Fitting a Minibinder to a DUF3553 Protein

An exposed β-strand poses two chemical problems for a binder. Its backbone offers hydrogen bonds only to a partner held in the proper geometry, and the side chains around it, some oily and some charged, need suitable neighbors in exchange for the water they give up. Here the strand belongs to a DUF3553 domain-containing protein from Geobacteraceae, and its partner is an 84-residue minibinder. All structures and effects on binding described here are computed, not measured.

Target sequence: MIVKRGSVVIHSVAKEWGVGKVVEVNEIRATIRFNDGIIRKIVSSHFRSLKPADPSSYLPAAKEVPPVKPRRRTASPKTKKPSL

Starting binder: SEEERRRRERRFLRRLRRVLIEALRRRSGIDFSPDEPLEGPETYAFLLPDPEGRLVLGEFEVRPLRGPGRFRLRIRSARVVELQ

Computed backbone of the complex, before any changes:
């Protein structure tokens, strides 16, 4: 398979990671966000371990992220248009 | 030049793989300076041989150290995997 940004993949050995989506790739490595919530970098020599997966199987990790990490946004005001 | 990029990629991958194998052998983290910039803190995943020739799936955290180009690699997880 050709690994491109937006490709939906599964790791052939580490199936417990779930389905991943390639968020960045170059000739050296790819950055992949997996359904388990972990972003992993896979070097180009290991692209053979990635298999195509059904794009509908990719579930955005933010949907069911457990509260292992407290919400960090309580300290920062959330505004898109500050009044200066 | 694409040819220079391929040489750098191969050198980078070879060096990184060597460091990872050594980290597994020592069961400890390692400080190193890669030929290519690494992003950090980030997790890399590799399939590597252990000293007994079994295949190990490892997840390795890479984080920057003092000054540019210096990184610390830490073993986040490692498990022996079944051969297919």
């Amino acid at each position: 398979m050709i690994v491109k940004r937006g490709s939906v993949v599964i790791h052939s050995v580490a199936k417990e990671w779930g389905v991943g989506k390639v968020v960045e790739v170059n000739e050296i490595r790819a950055t992949i966000r997996f359904n388990d919530g972990i972003i992993r970098k896979i070097v180009s020599s290991h692209f053979r371990s990635l298999k195509p997966a059904d794009p509908s199987s990719y579930l955005p990790a933010a949907k069911e992220v457990p509260p292992v990490k407290p919400r960090r946004r309580t300290a920062s005001p959330k505004t898109k248009k500050p009044s200066l | 030049s694409e040819e220079e990029r391929r040489r750098r990629e191969r050198r980078f991958l070879r060096r990184l793989r060597r460091v990872l194998i050594e980290a597994l052998r020592r069961r400890s983290g390692i400080d190193f300076s890669p030929d290519e910039p690494l992003e950090g803190p980030e997790t890399y995943a590799f399939l590597l041989p252990d000293p007994e020739g079994r295949l190990v799936l490892g997840e390795f955290e890479v984080r920057p150290l003092r000054g540019p180009g210096r990184f610390r690699l830490r073993i986040r997880s490692a498990r022996v995997v079944e051969l297919q």

At the start, Thr43 and Ala45 in binder strand 2 form backbone hydrogen bonds with target Lys41, while helix 1 and strands 3 and 4 supply the surrounding contacts. Every mutation is made in the binder, and each mutant is compared with its parent, the best design so far.

The first mutant combines L16I in helix 1 with F46M in strand 2. Leu16 has no lasting target contact, while Phe46 rests on target Val43. Were the binder to take on both mutations, the predicted result would be a large loss of binding. The binder shifts, Met46 lies against target His46, and Ile16 stays off the interface. A flexible methionine may seat the strand less well than a rigid ring, although either mutation could be responsible.

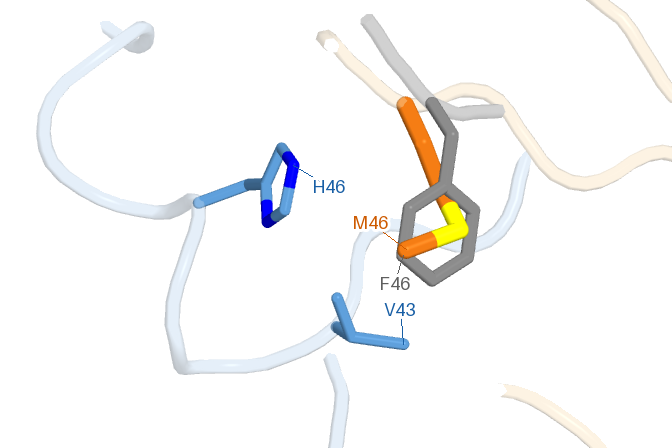
F46M beside target Val43 and His46, with the old side chain in gray, the new one in orange and target residues in blue. Throughout, dashed lines are the polar contacts of just the one model drawn; the text goes by what most predictions agree on, which may be fewer bonds.

E9Q in helix 1 is paired with E39R in a loop. Glu9 touches target Ile28, and Glu39 makes no regular contact. Engineered into the parent, these mutations are predicted to loosen binding. Neither new residue engages the target, and the binder moves. Both mutations make the binder more positive, which may suit a site bearing arginine and lysine poorly.

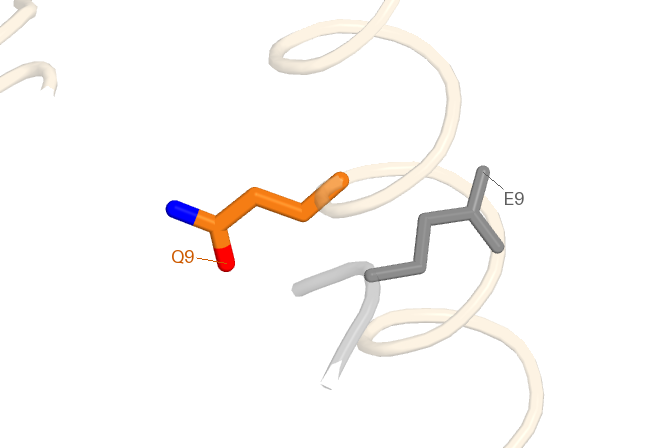
E9Q, with the old binder overlaid on the new pose and no target residue near enough to draw.

L13Q and L38Q replace two leucines with glutamine. Leu13 in helix 1 lies against target Val43, whereas Leu38 is in a loop off the interface. Versus the parent, this mutant is expected to be the weaker binder. Neither glutamine keeps hold of the target, so the loss of a nonpolar partner for Val43 is a plausible cause, though the loop mutation may contribute.

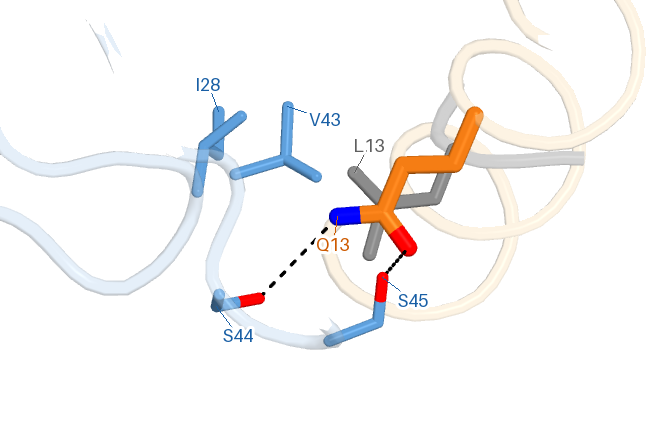
L13Q near target Ile28, Val43, Ser44 and Ser45.

A45R in strand 2 comes with E59D in strand 3. Both original residues touch target Trp17, and Glu59 also forms a salt bridge with target Arg40. In predicted binding, the mutant is severely impaired. No reliable arrangement of the complex emerges. Arginine may be too large for the space alanine occupies, but this mutant alone cannot separate the two effects.

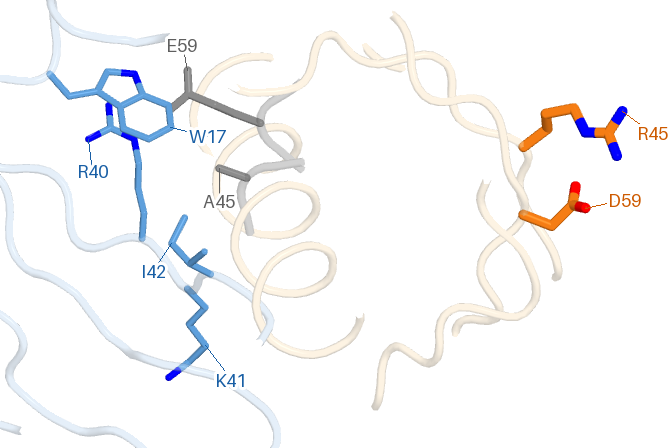
A45R and E59D overlaid on the parent's pose, with target Trp17, Arg40, Lys41 and Ile42.

R79N changes a strand 4 arginine that forms a salt bridge with target Glu16. Were the binder to adopt it, a large loss of binding would be expected. The mutant cannot be placed on the target with confidence. Asparagine is short and neutral, so it probably cannot replace the charge pair.

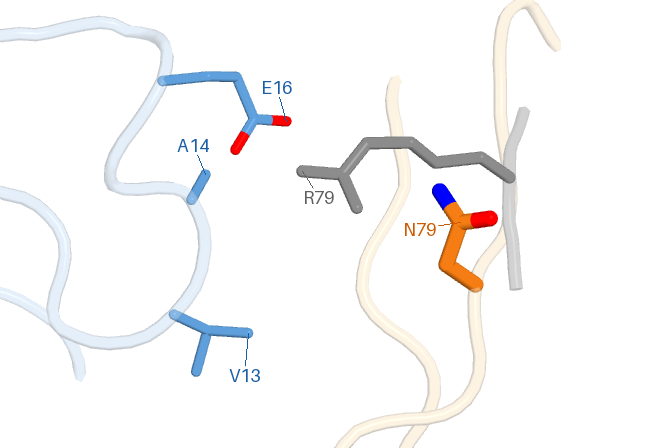
R79N near target Val13, Ala14 and Glu16.

E42W alters the strand 2 glutamate that lies against target Lys41. Introduced into the parent, it greatly loosens modelled binding. Again there is no dependable bound structure. The bulky indole may obstruct strand pairing, and removing a negative charge near the lysine may add to the cost.

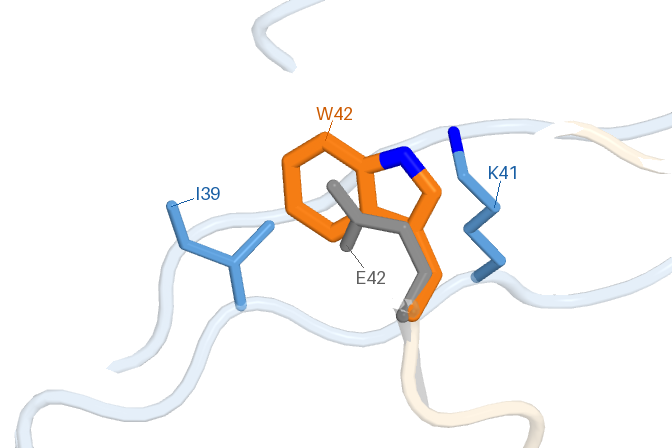
E42W near target Ile39 and Lys41.

P37E in a loop and V62I in strand 3 change residues with no persistent target contact. Versus the parent, this mutant is predicted to be the stronger binder, and both mutations are carried forward. Neither new residue engages the target, so the contacts do not explain the gain. An effect on the binder's own fold is possible.

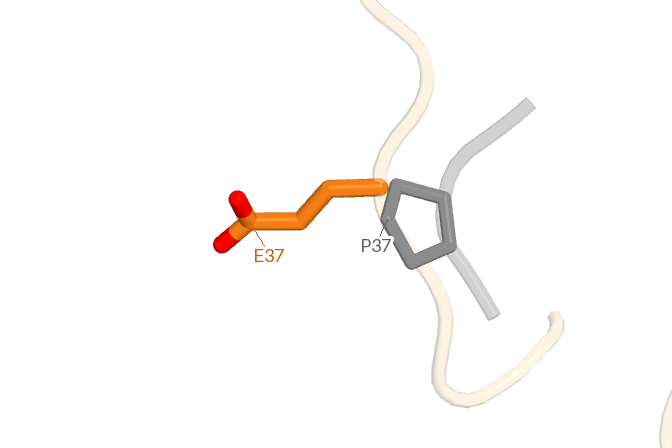
P37E, with the old binder overlaid on the new pose and no target residue within drawing range.

P34F in a loop accompanies L57V in strand 3. Pro34 is off the interface, while Leu57 in this parent touches target Val13, Ala14 and Trp17. Computed binding is improved, and the double mutant becomes the parent. Val57 touches only Val13, Phe34 makes no lasting contact, and the binder shifts, with its Leu47 meeting target His11. The smaller valine may let the sheet settle more comfortably, but the gain belongs to the pair.

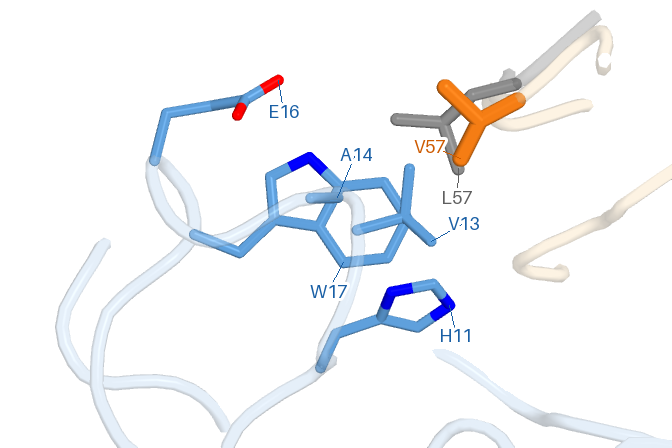
L57V among target His11, Val13, Ala14, Glu16 and Trp17.

L13M and L47F exchange nonpolar residues in helix 1 and strand 2. Leu13 now touches target Ile28 and Val43, and Leu47 touches target His11. Were the binder to take on both, predicted binding would fall sharply. Met13 keeps only Val43, Phe47 turns to target His46, and binder Arg79 loses a hydrogen bond to the backbone of target Val13. Shape seems to matter as well as hydrophobicity at one or both positions.

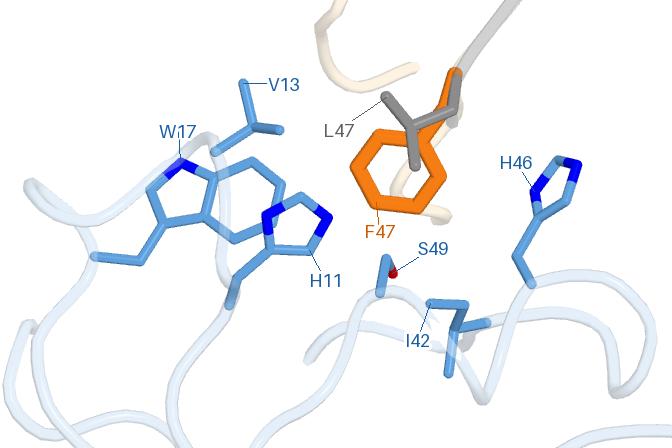
L47F among target His11, Val13, Trp17, Ile42, His46 and Ser49.

E82P replaces a loop glutamate that has no regular partner on the target. Engineered into the parent, it roughly preserves predicted binding and is not retained. Pro82 also stays clear of the target, which probably explains the tolerance.

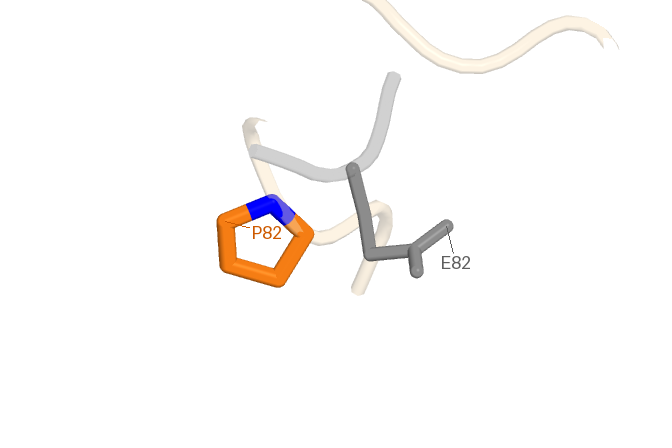
E82P, with no target residue close enough to show.

E59D now appears alone, changing the strand 3 residue that touches target Trp17 and pairs with target Arg40. Versus the parent, the mutant is expected to be the stronger binder, and it becomes the new parent. Asp59 keeps both the packing and the salt bridge. Binder Leu47 gains contact with target Val13, while binder Arg76 comes near the like-charged Arg40. The shorter acid may draw the surfaces together with less flexibility to lose. This points to A45R as the likely problem in the earlier pair, although the parent has since changed.

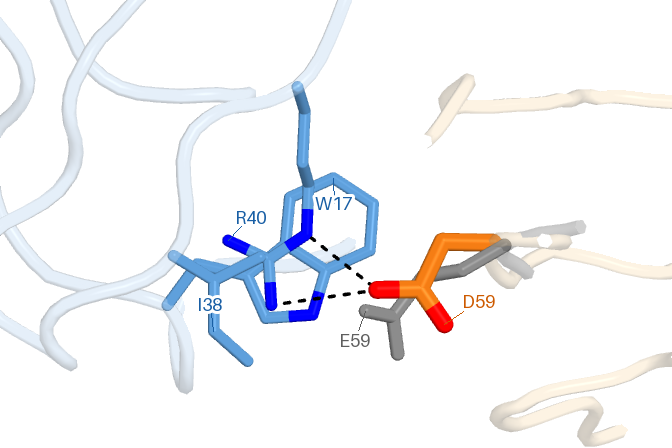
E59D beside target Trp17, Ile38 and Arg40.

R79F replaces the strand 4 arginine that bonds to both target Glu16 and the backbone of target Val13. Modelled binding is greatly impaired. Phe79 lies against target Ala14 and Glu16, and binder Leu47 moves from Val13 to target His46. Packing apparently cannot make up for arginine's charge and hydrogen bonding.

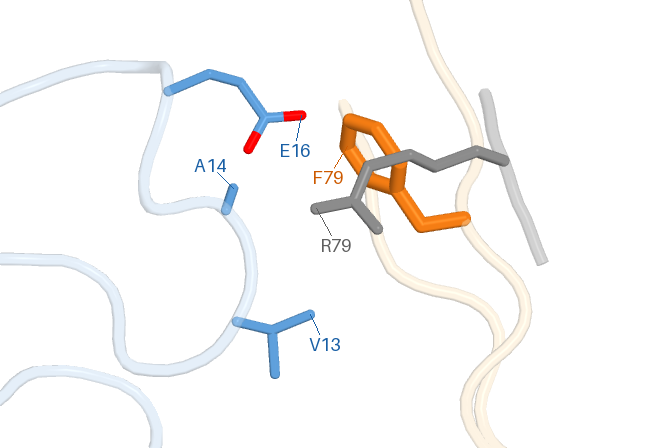
R79F beside target Val13, Ala14 and Glu16.

T43I changes a strand 2 residue whose backbone pairs with target Lys41. Were the binder to take it on, the computed result would be a large loss of binding. Ile43 keeps the backbone bond and adds contact with target Ile38, so the contacts leave the loss unexplained. The position may favor threonine's smaller size or its hydroxyl.

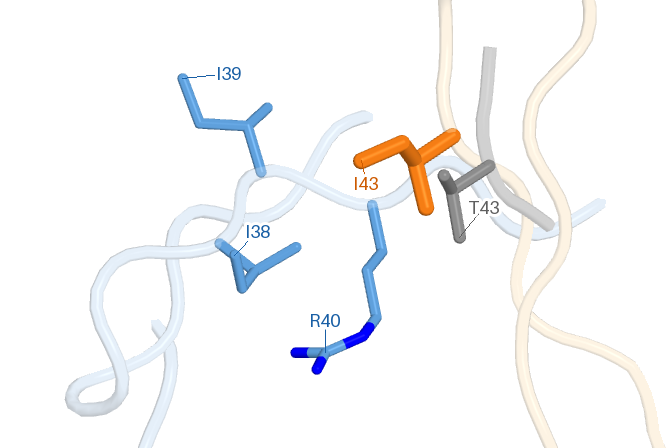
T43I beside target Ile38, Ile39 and Arg40.

L47N in strand 2 is combined with R79M in strand 4. Leu47 touches target Val13, and Arg79 bonds to that residue's backbone and to target Glu16. Built into the parent, the pair is predicted to loosen binding greatly. Asn47 touches target His46 and hydrogen-bonds to target Ser49, while Met79 only grazes the arginine's former partners. The binder shifts, and its helix 1 loses contacts with target Glu27 and Ile28. Removing Arg79 probably accounts for at least part of the loss.

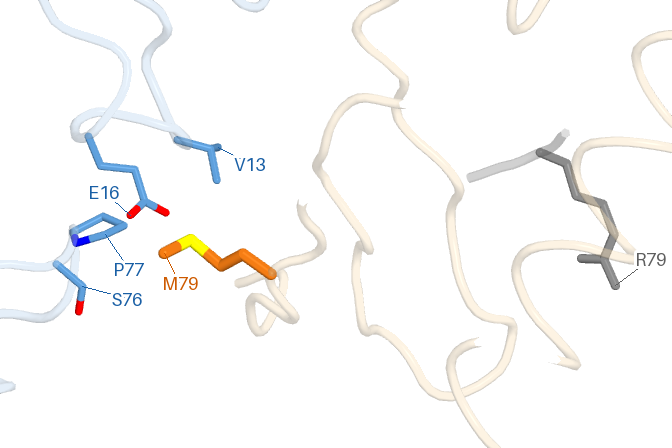
R79M, with the old binder overlaid on the new pose, near target Val13, Glu16, Ser76 and Pro77.

Y44F and G58L lie in strands 2 and 3. Tyr44 hydrogen-bonds to target Arg29 and rests on target Lys41, while Gly58 just brushes target Trp17. Versus the parent, this mutant is predicted to be much the weaker binder. Phe44 still touches Lys41 but lacks the hydroxyl for Arg29, and Leu58 finds no stable partner. The missing bond, the added bulk at position 58, or both may be responsible.

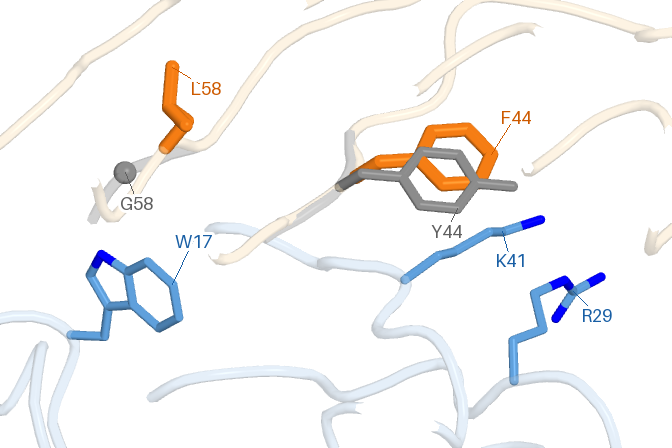
Y44F and G58L with target Trp17, Arg29 and Lys41.

V57R and R76D alter charges on strands 3 and 4. Val57 touches target Val13, and Arg76 sits near target Arg40. In computed binding, the mutant is severely impaired. Asp76 removes the like-charge pairing, and Arg57 forms a salt bridge with target Glu16. However, binder Asp59 leaves target Trp17, and binder Arg79 loses its bond to the Val13 backbone. One interpretation is that the new arginine competes with Arg79, disturbing more than it adds.

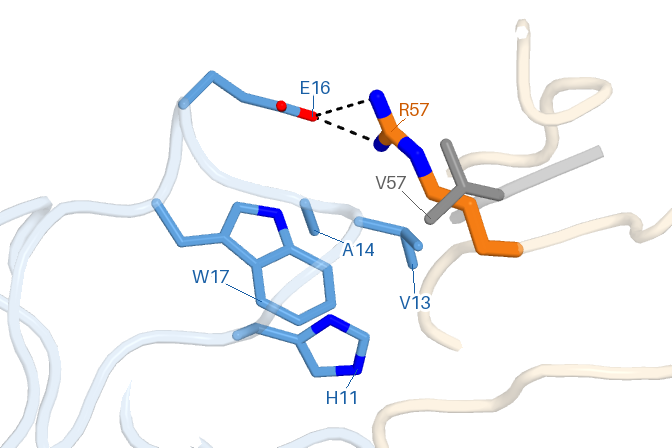
V57R among target His11, Val13, Ala14, Glu16 and Trp17.

V81Y enlarges a strand 4 residue that rests on target Val13. Were the binder to adopt it, a loss of binding would be expected. Tyr81 still touches Val13 and adds a hydrogen bond to its backbone, but binder Leu47 loses contact with that residue. The larger ring may disrupt the packing shared around Val13.

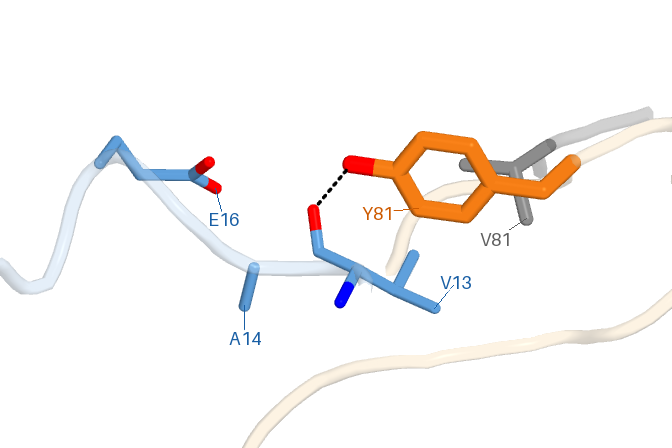
V81Y beside target Val13, Ala14 and Glu16.

T43I returns together with V57A. Thr43 pairs with the backbone of target Lys41, and Val57 touches target Val13. Engineered into the parent, the mutations loosen predicted binding. Both contacts persist and Ile43 again reaches target Ile38, but binder Arg79 loses its bond to the Val13 backbone. The loss is smaller than with T43I alone, so alanine may partly offset it, for reasons the contacts do not reveal.

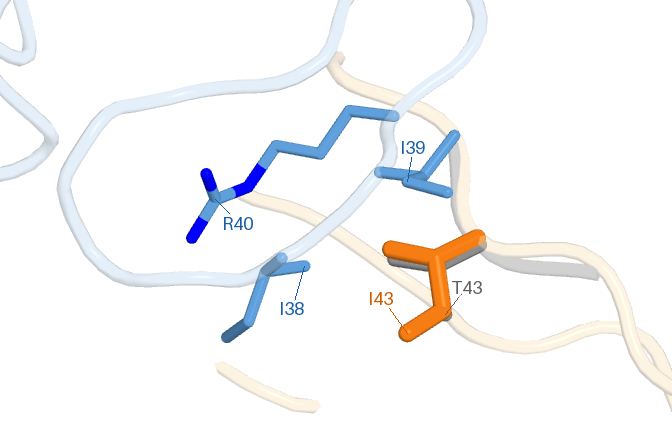
T43I, with the old binder overlaid on the new pose, beside target Ile38, Ile39 and Arg40.

The best design overall carries P34F, P37E, L57V, E59D and V62I. It is predicted to bind far better than the starting binder, and its interface is modelled with confidence.

Final binder: SEEERRRRERRFLRRLRRVLIEALRRRSGIDFSFDEELEGPETYAFLLPDPEGRLVVGDFEIRPLRGPGRFRLRIRSARVVELQ

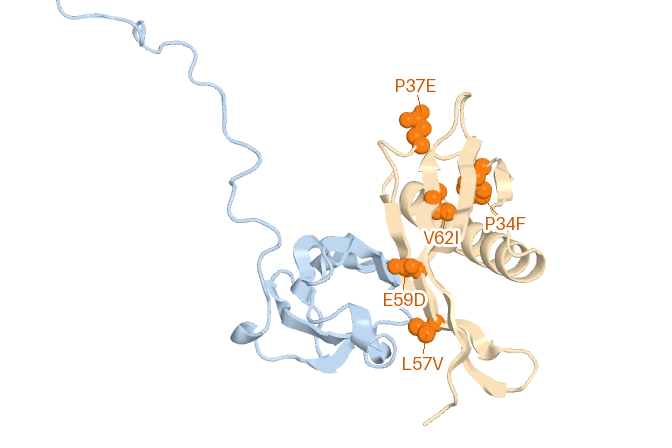
The final complex, with the target in pale blue, the binder in pale orange and side chains that differ from the start as orange spheres.

For this target, the predictions favor a binder strand that pairs with the backbone of target Lys41 through Thr43 and Ala45, with binder Glu42 alongside and Tyr44 offering its hydroxyl to target Arg29. They favor complementary charges nearby: arginine at binder position 79 for target Glu16 and the Val13 backbone, and aspartate over glutamate at 59 for target Arg40. Aliphatic side chains of modest size at binder positions 47, 57 and 81 surround target Val13. In helix 1, Leu13 covers target Val43, while Arg6 and Glu9 pair with target Glu27 and Arg29.

The predictions argue most directly against replacing binder Arg79, placing large aromatic rings at 42 or 81, and putting isoleucine at 43. Paired mutations also cast doubt on a large residue at 45 and a polar one at 13. An added contact is no assurance of better predicted binding, and the favored side chains are those that fit while leaving the strand pairing and salt bridges intact.